Nanobody substitutions against Immunity protein 7

The nanobody covered a surface made of helices, a proline-rich loop and the exposed edge of a β-strand on its target, Immunity protein 7 of a polymorphic toxin system from Actinomycetes. Nothing was measured; all structures and outcomes here were computed predictions.

Target sequence: MGMYASIRGWLEIDFAQRADAERIIEQNRHELYSGGWAFPSRPFNWSLYLFYGGDIRRGELPWLREQVEQLAGMPPVDEDDDWPSGLFVVTAEDQDGARMWQVRQATVTELPAPGLSWLDE

Starting nanobody: QVQLQESGGGLVQPGGSLRLSCAASGFNFEFYAMSWVRQAPEKGLEWVSTIAGNGKGSYYKDSVKGRFTVSRDNAKNTLYLQMNSLKPEDAAQYYCARSLVLTNGEIDEEELLRGQGTQVTVSS

Computed backbone of the complex, before any changes:
């Protein structure tokens, strides 16, 4: 039974959503694993990316998943459905293949990620 | 502990109106999008509407656009669905849900956090 999972992911958000994203992350602060969230130090152009990367205890996946759900629910900017969107690839040695969490329109969709199991090699 | 409790269902004639409420507790209500889903007899769960955490932004299943309005009051931790111009095909058990969770393109009934539901019946 595996002890760890690896997460490689991002959300594309609007700069106006940054403060809400930071509030969500702080409210769910984990002494170690919150360090896996990162904004670019010098964001540019029209999108702000919020990355997550790290190896976390398998039992902490629900902690991360709940934050992704909260971030997915941040209000869209402007009238044209600028909801947060993104993708998180989840792998583990004892998992049957790579999985992904897709974020679109306040919805988190879990799907298989065929062809990505090499990420654990 | 997450708790969701729906109310406001009932019997209404076609063309009538109902307002559903959902009382939420045990989580940071304002941080989550909330959804309404429904289930007619012998059918699976069907998505109806979703509203963003602060209430600024919502979207609807095509067949209910213009007739249903989702709203929320974050000070009261309450989600609402105003249903107007009700049709027989709207009859269902209605559930509020925290977020919307799909697996393989379908509502994930095991992962979806929802209440016990409230019944809407439309009959002439």
């Amino acid at each position: 039974m595996g002890m760890y999972a690896s997460i490689r992911g991002w959300l594309e958000i609007d700069f106006a959503q940054r403060a809400d994203a930071e509030r969500i992350i702080e409210q769910n602060r984990h002494e170690l694993y919150s360090g896996g969230w990162a904004f670019p130090s010098r964001p540019f152009n029209w999108s702000l990316y919020l990355f997550y990367g790290g190896d976390i205890r398998r039992g902490e996946l629900p902690w991360l998943r709940e934050q992704v759900e909260q971030l997915a629910g941040m209000p869209p900017v402007d009238e044209d459905d600028d909801w947060p969107s993104g993708l998180f690839v989840v792998t583990a040695e004892d998992q049957d293949g790579a999985r992904m969490w897709q974020v679109r329109q306040a919805t988190v969709t879990e799907l298989p990620a065929p062809g990505l199991s090499w990420l654990d090699e | 502990q997450v708790q969701l409790q729906e109310s406001g269902g009932g019997l209404v004639q076609p063309g009538g109106s109902l307002r559903l409420s959902c009382a939420a507790s045990g989580f940071n209500f304002e941080f989550y999008a909330m959804s309404w889903v429904r289930q007619a007899p012998e059918k699976g769960l069907e998505w109806v509407s979703t509203i963003a955490g602060n209430g600024k932004g919502s979207y609807y299943k095509d067949s209910v656009k213009g007739r249903f309005t989702v709203s929320r009051d974050n000070a009261k931790n309450t989600l609402y669905l105003q249903m107007n111009s009700l049709k027989p095909e709207d009859a269902a058990q209605y559930y509020c849900a925290r977020s919307l969770v799909l697996t393989n393109g379908e509502i994930d009934e095991e992962e979806l956090l929802r209440g016990q539901g409230t019944q809407v019946t439309v009959s002439s």

At the start, CDR1 lay against the helices, CDR2 covered the loop around target Pro75 and nearby Trp83, and CDR3 paired backbone to backbone with the strand at target Val108 and Glu110. Numbering is sequential along each chain. Each mutant was made from, and compared with, the best design so far, called the parent.

1. F31I+L100M+G105V replaced binder Phe31, which rested on target Arg23, Ile24, Gln27 and Gln70; Leu100, which lay on target Thr107; and Gly105, which grazed target Thr109 and Leu111. The predicted binding outcome was a large loss against the parent. The mutant could not be placed reliably on the target, so there were no new contacts to read, and no single substitution could be blamed.

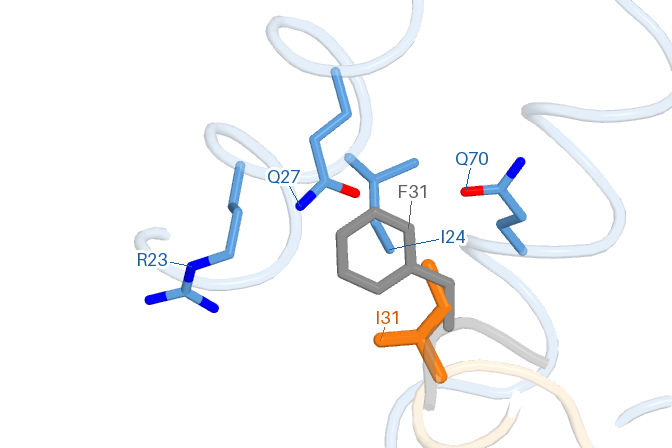
F31I is shown with target Arg23, Ile24, Gln27 and Gln70, the old side chain in gray, the new one in orange and target residues in blue. In every panel, a dashed line is a polar contact in that particular model; the text counts only contacts that most of the models share.

2. F31W+Y59S enlarged the ring at binder position 31 and removed that of Tyr59, which had lain against target Trp83 and Gln105 and hydrogen-bonded to Thr107 and the Gln105 backbone. This mutant showed greatly reduced predicted binding. Its position on the target was uncertain. Serine probably could not span the tyrosine's contacts, and tryptophan may have crowded the helices, but the effects were not separated.

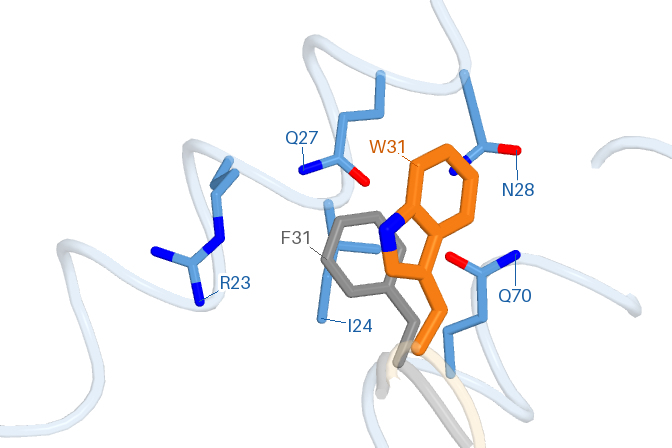
F31W is shown with target Arg23, Ile24, Gln27, Asn28 and Gln70.

3. K56A+L100F+T103V changed binder Leu100, on target Thr107, along with two marginal residues: Lys56, near target Pro75 and Pro76, and Thr103, near target Arg99 and Glu110. Modelled binding deteriorated sharply. No dependable complex emerged to show which substitution was responsible.

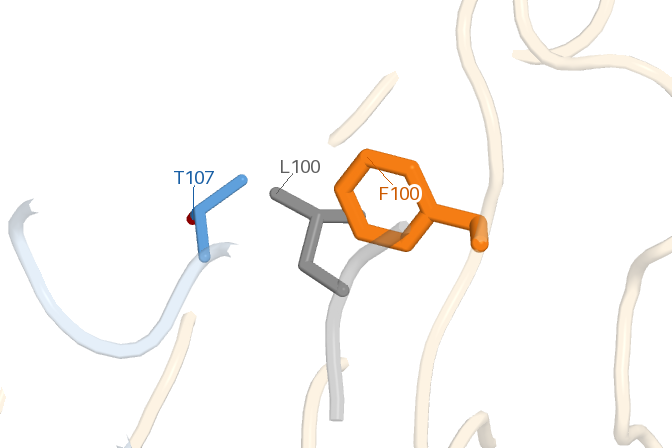
L100F is overlaid on the parent's pose beside target Thr107.

4. L100W+L102W put tryptophan in place of both binder leucines along the target strand, where they had covered Thr107 and Thr109 and made backbone hydrogen bonds to Val108 and Glu110. What followed was a severe predicted impairment of binding. The nanobody found no clear placement, perhaps because such bulky rings hindered the close approach that strand pairing requires.

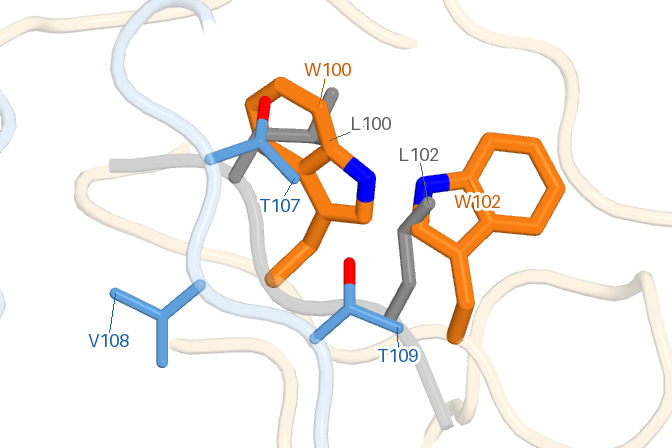
L100W+L102W is overlaid on the parent's pose with target Thr107, Val108 and Thr109.

5. G57V added a branched side chain at binder Gly57, which had only brushed target Pro76 and Trp83. Computed binding came out far weaker than for the parent. No trustworthy pose remained. Glycine fits tight spaces and allows backbone angles that valine disfavors, and either property could have mattered despite the scant contact.

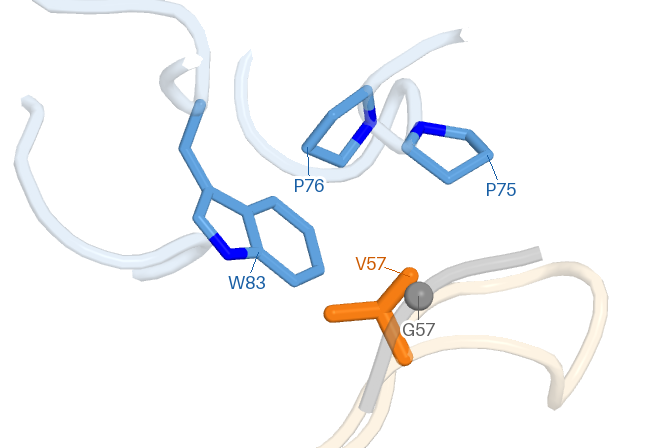
G57V is shown with target Pro75, Pro76 and Trp83.

6. L100N put a polar amide of similar size in place of binder Leu100, which lay on target Thr107 and paired with the Val108 backbone. The predicted result for binding was a gain, and this mutant became the parent. Asn100 kept those contacts and added a hydrogen bond to target Thr107, while binder Ser99 gained one to target Glu69. Threonine offers a hydroxyl as well as a methyl group, so engaging its polar side plausibly helped.

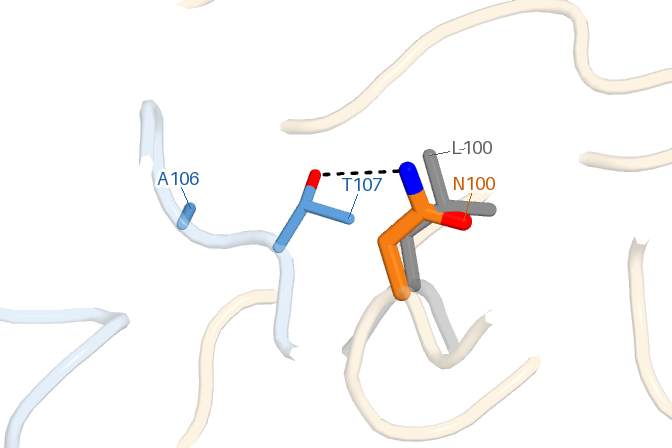
L100N is shown with target Ala106 and Thr107.

7. A33Q+S99N enlarged binder Ala33, which lightly touched target Gly73 and Ala106, and Ser99, which sat against target Glu69 and hydrogen-bonded to it. The mutant showed much poorer binding in the prediction. It had no reliable pose; one or both positions may have lacked room for a larger side chain beside the helix.

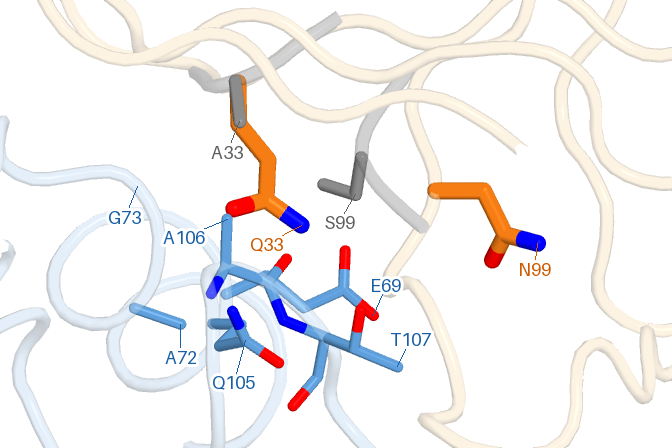
A33Q+S99N is overlaid on the parent's pose with target residues including Glu69, Gly73 and Ala106.

8. L102S shortened binder Leu102, whose side chain covered target Thr107 and Thr109 while its backbone bonded to target Val108 and Glu110. Predicted binding fell steeply, and the complex became uncertain. Serine can make the same backbone bonds, which suggested that the pairing needed support from a nonpolar side chain.

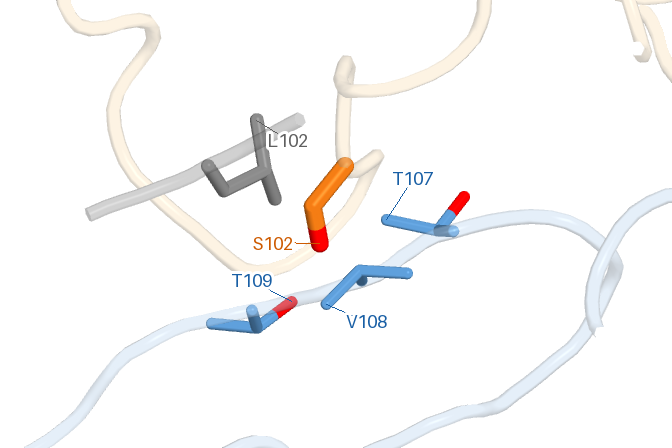
L102S is overlaid on the parent's pose with target Thr107, Val108 and Thr109.

9. G53S+N100L+N104D changed binder Gly53 and Asn104, which made backbone bonds to target Gly73 and Glu110 respectively, and returned Asn100, the partner of target Thr107, to leucine. An enhancement of modelled binding followed, and all three substitutions were carried forward. Ser53 kept its backbone bond and added a hydrogen bond to the target Gly73 backbone. Leu100 gave up the hydrogen bond to target Thr107, and Asp104 only skimmed target Glu110, Leu111 and Pro112. Binder Phe31 also lost contact with target Ile24, and binder Ser99 its bond to target Glu69. Firmer anchoring by Ser53 may have helped, but with so much lost, the contacts did not readily explain the gain.

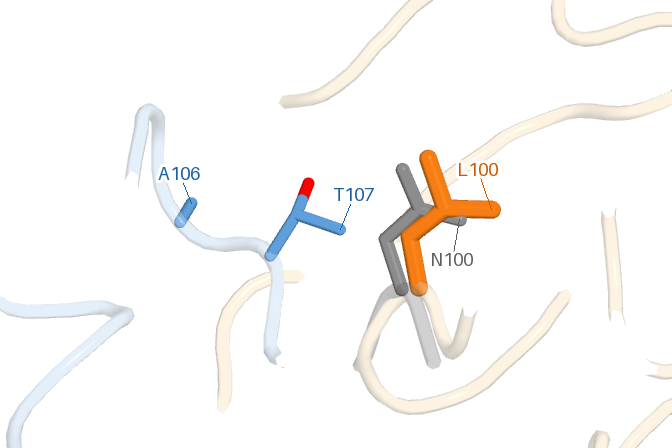
N100L is shown with target Ala106 and Thr107.

10. G57F+L100K+V101E placed a ring at binder Gly57, near target Pro76 and Trp83, and charges at Leu100, on target Thr107, and Val101, which grazed target Arg65, Glu69 and Val108. Binding was predicted to be far weaker than for the parent. No credible pose was found. Crowding at position 57 would agree with G57V, although an acid near target Glu69 or the lysine could also have contributed.

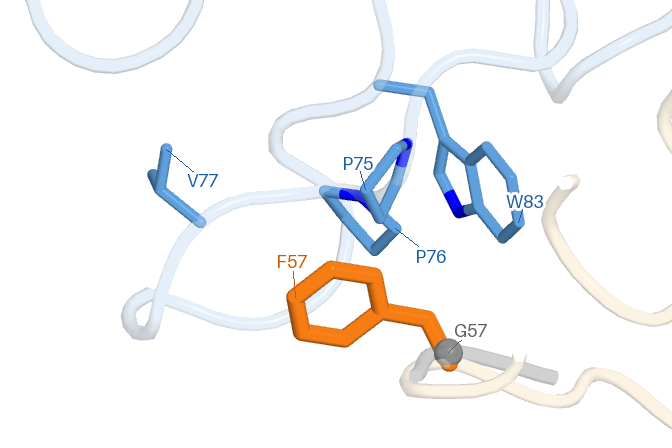
G57F is overlaid on the parent's pose with target Pro75, Pro76, Val77 and Trp83.

11. V101L+L102I lengthened binder Val101, which scarcely reached target Arg65, Glu69 and Val108, and moved the branch point of Leu102, on target Thr107 and Thr109. Against the parent, the computed outcome was a gain in binding, and the mutant became the new parent. Leu101 now settled against target Glu69 and Val108. Ile102 kept its backbone bonds and its contact with target Thr109, though not Thr107. Binder Tyr32 also came to rest on target Glu69, to which binder Ser99 hydrogen-bonded again. Leucine probably filled space between helix and strand, but neither substitution was tested alone.

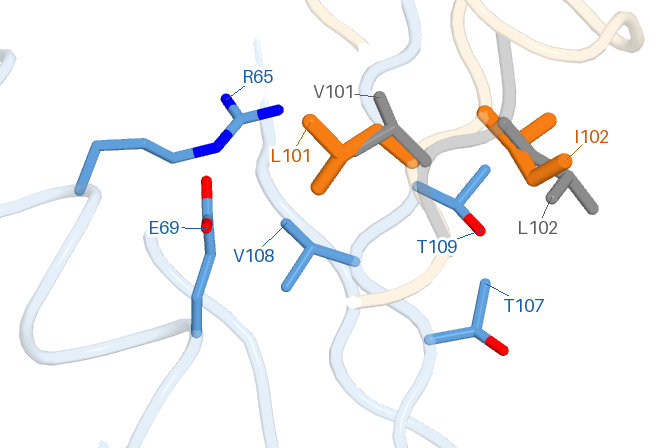
V101L+L102I is shown with target Arg65, Glu69, Thr107, Val108 and Thr109.

12. S99G removed the binder serine side chain that touched and hydrogen-bonded to target Glu69. The mutant showed essentially unchanged predicted binding, and the parent was retained. Gly99 made no steady contact with the target, implying that the serine's bond contributed little here.

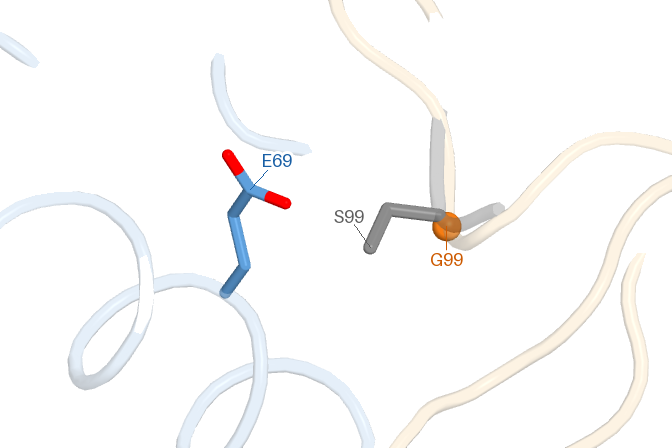
S99G is shown with target Glu69.

13. N54Y+L100S replaced binder Asn54, which leaned on target Pro75, and Leu100, which covered target Thr107 and paired with Val108. Modelled binding deteriorated greatly, and the nanobody shifted. Tyr54 stayed on target Pro75 and hydrogen-bonded to Arg23, but Ser100 lost the backbone pairing and hardly reached target Thr107. Binder Tyr59 lost its hold on target Gln105 and Thr107. New contacts from binder Phe31 to target Ile24 and from the binder Leu101 backbone to target Thr107 apparently did not offset these losses. Either substitution could have caused the shift.

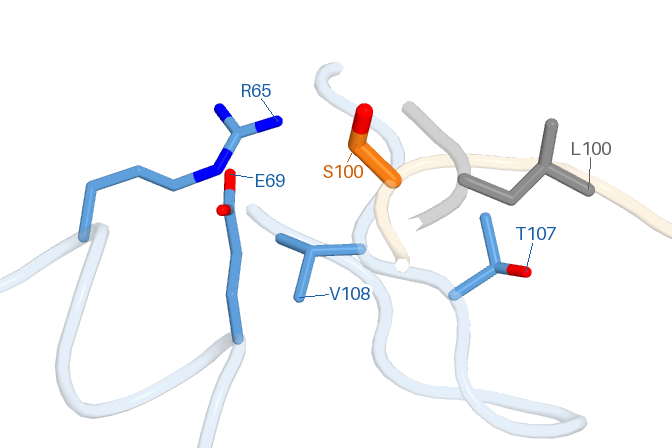
L100S is shown with target Arg65, Glu69, Thr107 and Val108.

14. F31Y added a hydroxyl to binder Phe31, whose ring sat among target Arg23, Gln27 and Gln70. The predicted consequence was a major impairment of binding. No reliable placement survived. Although those target residues have polar tips, the ring probably lay along their nonpolar stems, where a hydroxyl might have found neither room nor a partner.

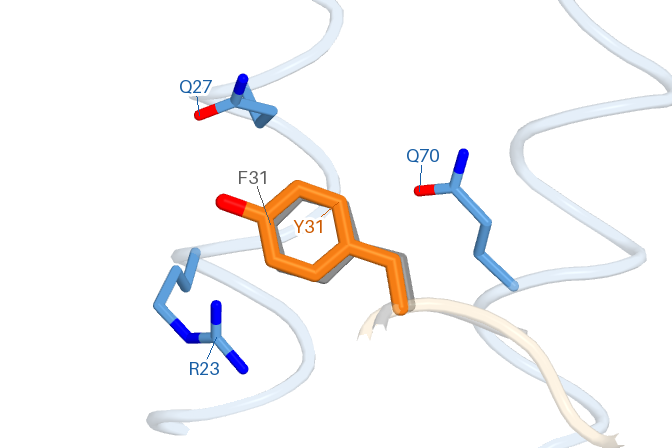
F31Y is overlaid on the parent's pose with target Arg23, Gln27 and Gln70.

15. K56Q+R98K changed binder Lys56, at the fringe of target Pro75 and Pro76, and Arg98, which formed salt bridges with target Glu66 and Glu69. Computed binding came out about equal to that of the parent, which was kept. Gln56 remained peripheral, and Lys98 bridged only to target Glu66. Binder Tyr32 gained a hydrogen bond to that glutamate, while binder Ser99 eased off target Glu69. Keeping a positive charge by this acidic patch may have been sufficient.

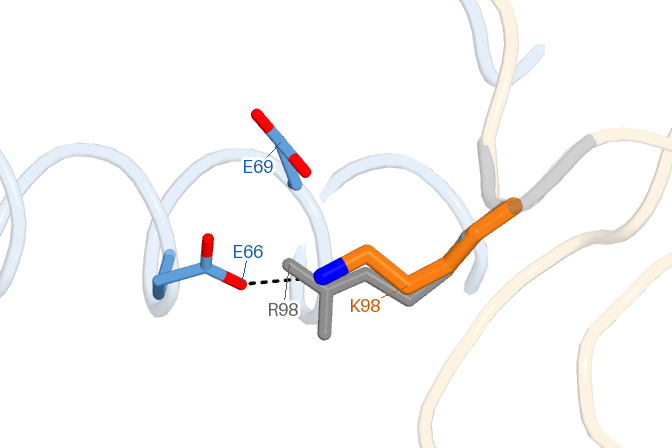
R98K is shown with target Glu66 and Glu69.

16. Y32Q+N54D+D104N altered all three binder CDRs. Tyr32 had rested on target Glu69 and Gln70, hydrogen-bonding to the latter, and Asn54 on target Pro75. In this parent, Asp104 made a salt bridge with target Arg99 and a backbone bond to Glu110. The predicted outcome was a large loss of binding. With no dependable pose, the missing ring, the added charge and the removed salt bridge all remained possible causes.

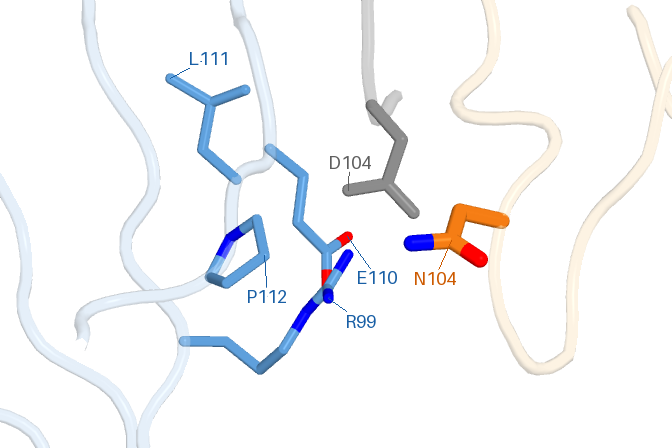
D104N is overlaid on the parent's pose with target Arg99, Glu110, Leu111 and Pro112.

17. I102Q introduced a polar side chain at binder Ile102, which lay on target Thr109 and paired with Val108 and Glu110. The mutant showed strongly reduced binding in the model. Gln102 lost the backbone bonds and merely brushed target Thr107, and binder Ser99 lost its bond to target Glu69. As with L102S, strand pairing seemed to depend on nonpolar packing here.

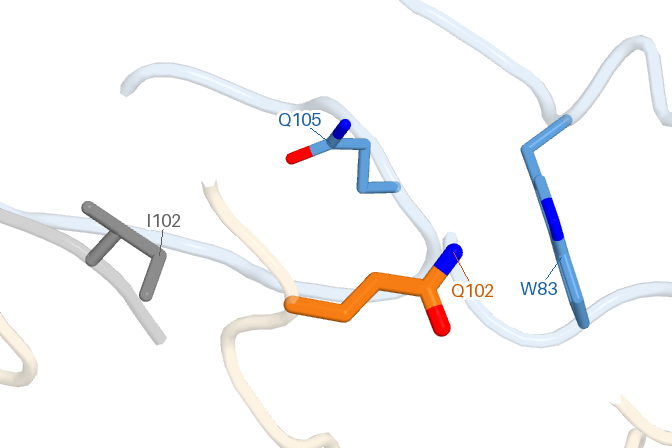
I102Q is shown with target Trp83 and Gln105, with the parent overlaid on the mutant's pose.

18. S99K+T103V replaced binder Ser99, bonded to target Glu69, and Thr103, loosely touching target Arg99 and Glu110. Predicted binding worsened drastically, leaving no convincing complex. Lysine would complement the glutamate's charge, but its length may not have fitted a site that tolerated glycine. A cost from T103V could not be excluded.

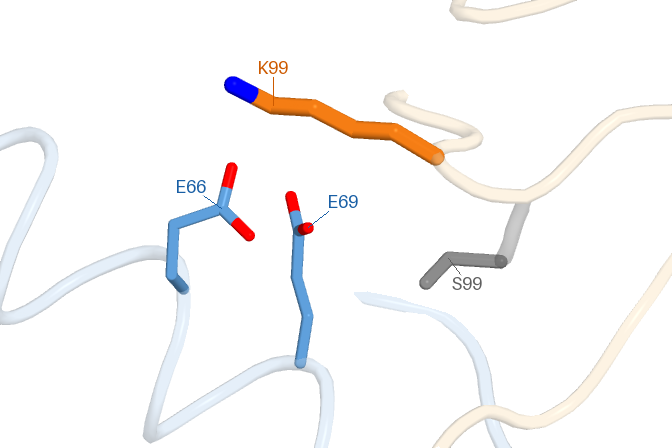
S99K is shown with target Glu66 and Glu69.

The best design was mutant 11, which differed from the start by G53S+V101L+L102I+N104D. It had a confidently modelled interface and was predicted to bind far better than the starting nanobody.

Final nanobody: QVQLQESGGGLVQPGGSLRLSCAASGFNFEFYAMSWVRQAPEKGLEWVSTIASNGKGSYYKDSVKGRFTVSRDNAKNTLYLQMNSLKPEDAAQYYCARSLLITDGEIDEEELLRGQGTQVTVSS

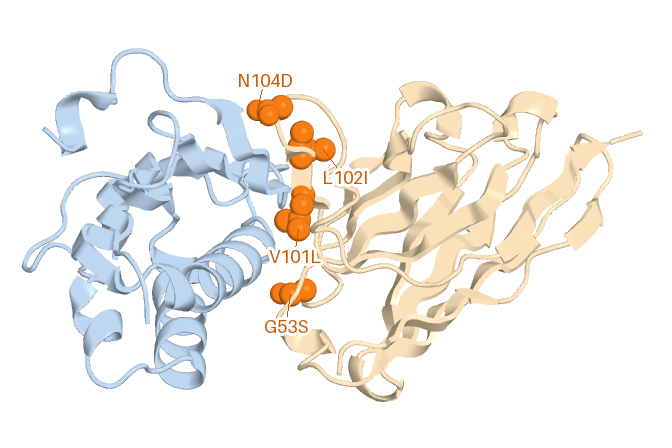
The final complex is shown with the target in pale blue, the binder in pale orange and side chains that differ from the start as orange spheres.

The predictions favored a CDR3 paired with the target strand at Val108 and Glu110, supported by leucine or isoleucine at binder position 102; the best design combined Ile102 with Leu101. Position 100 accepted leucine or asparagine against target Thr107. Charges were complementary, with arginine or lysine at binder 98 facing target Glu66 and binder Asp104 facing target Arg99, although neither charge was tested alone. Elsewhere the favored binder kept Phe31 and Tyr32 on the helices, Ala52, Ser53 and Asn54 around target Gly73 and Pro75, and Tyr59 on target Trp83 and Gln105.

The clearest things to avoid, each isolated by a single substitution, were tyrosine at binder 31, valine in place of Gly57, and serine or glutamine at 102. On the weaker evidence of combined substitutions, the predictions also disfavored other replacements of Phe31, aromatic rings at 57, 100 or 102, and side chains larger than serine at 99.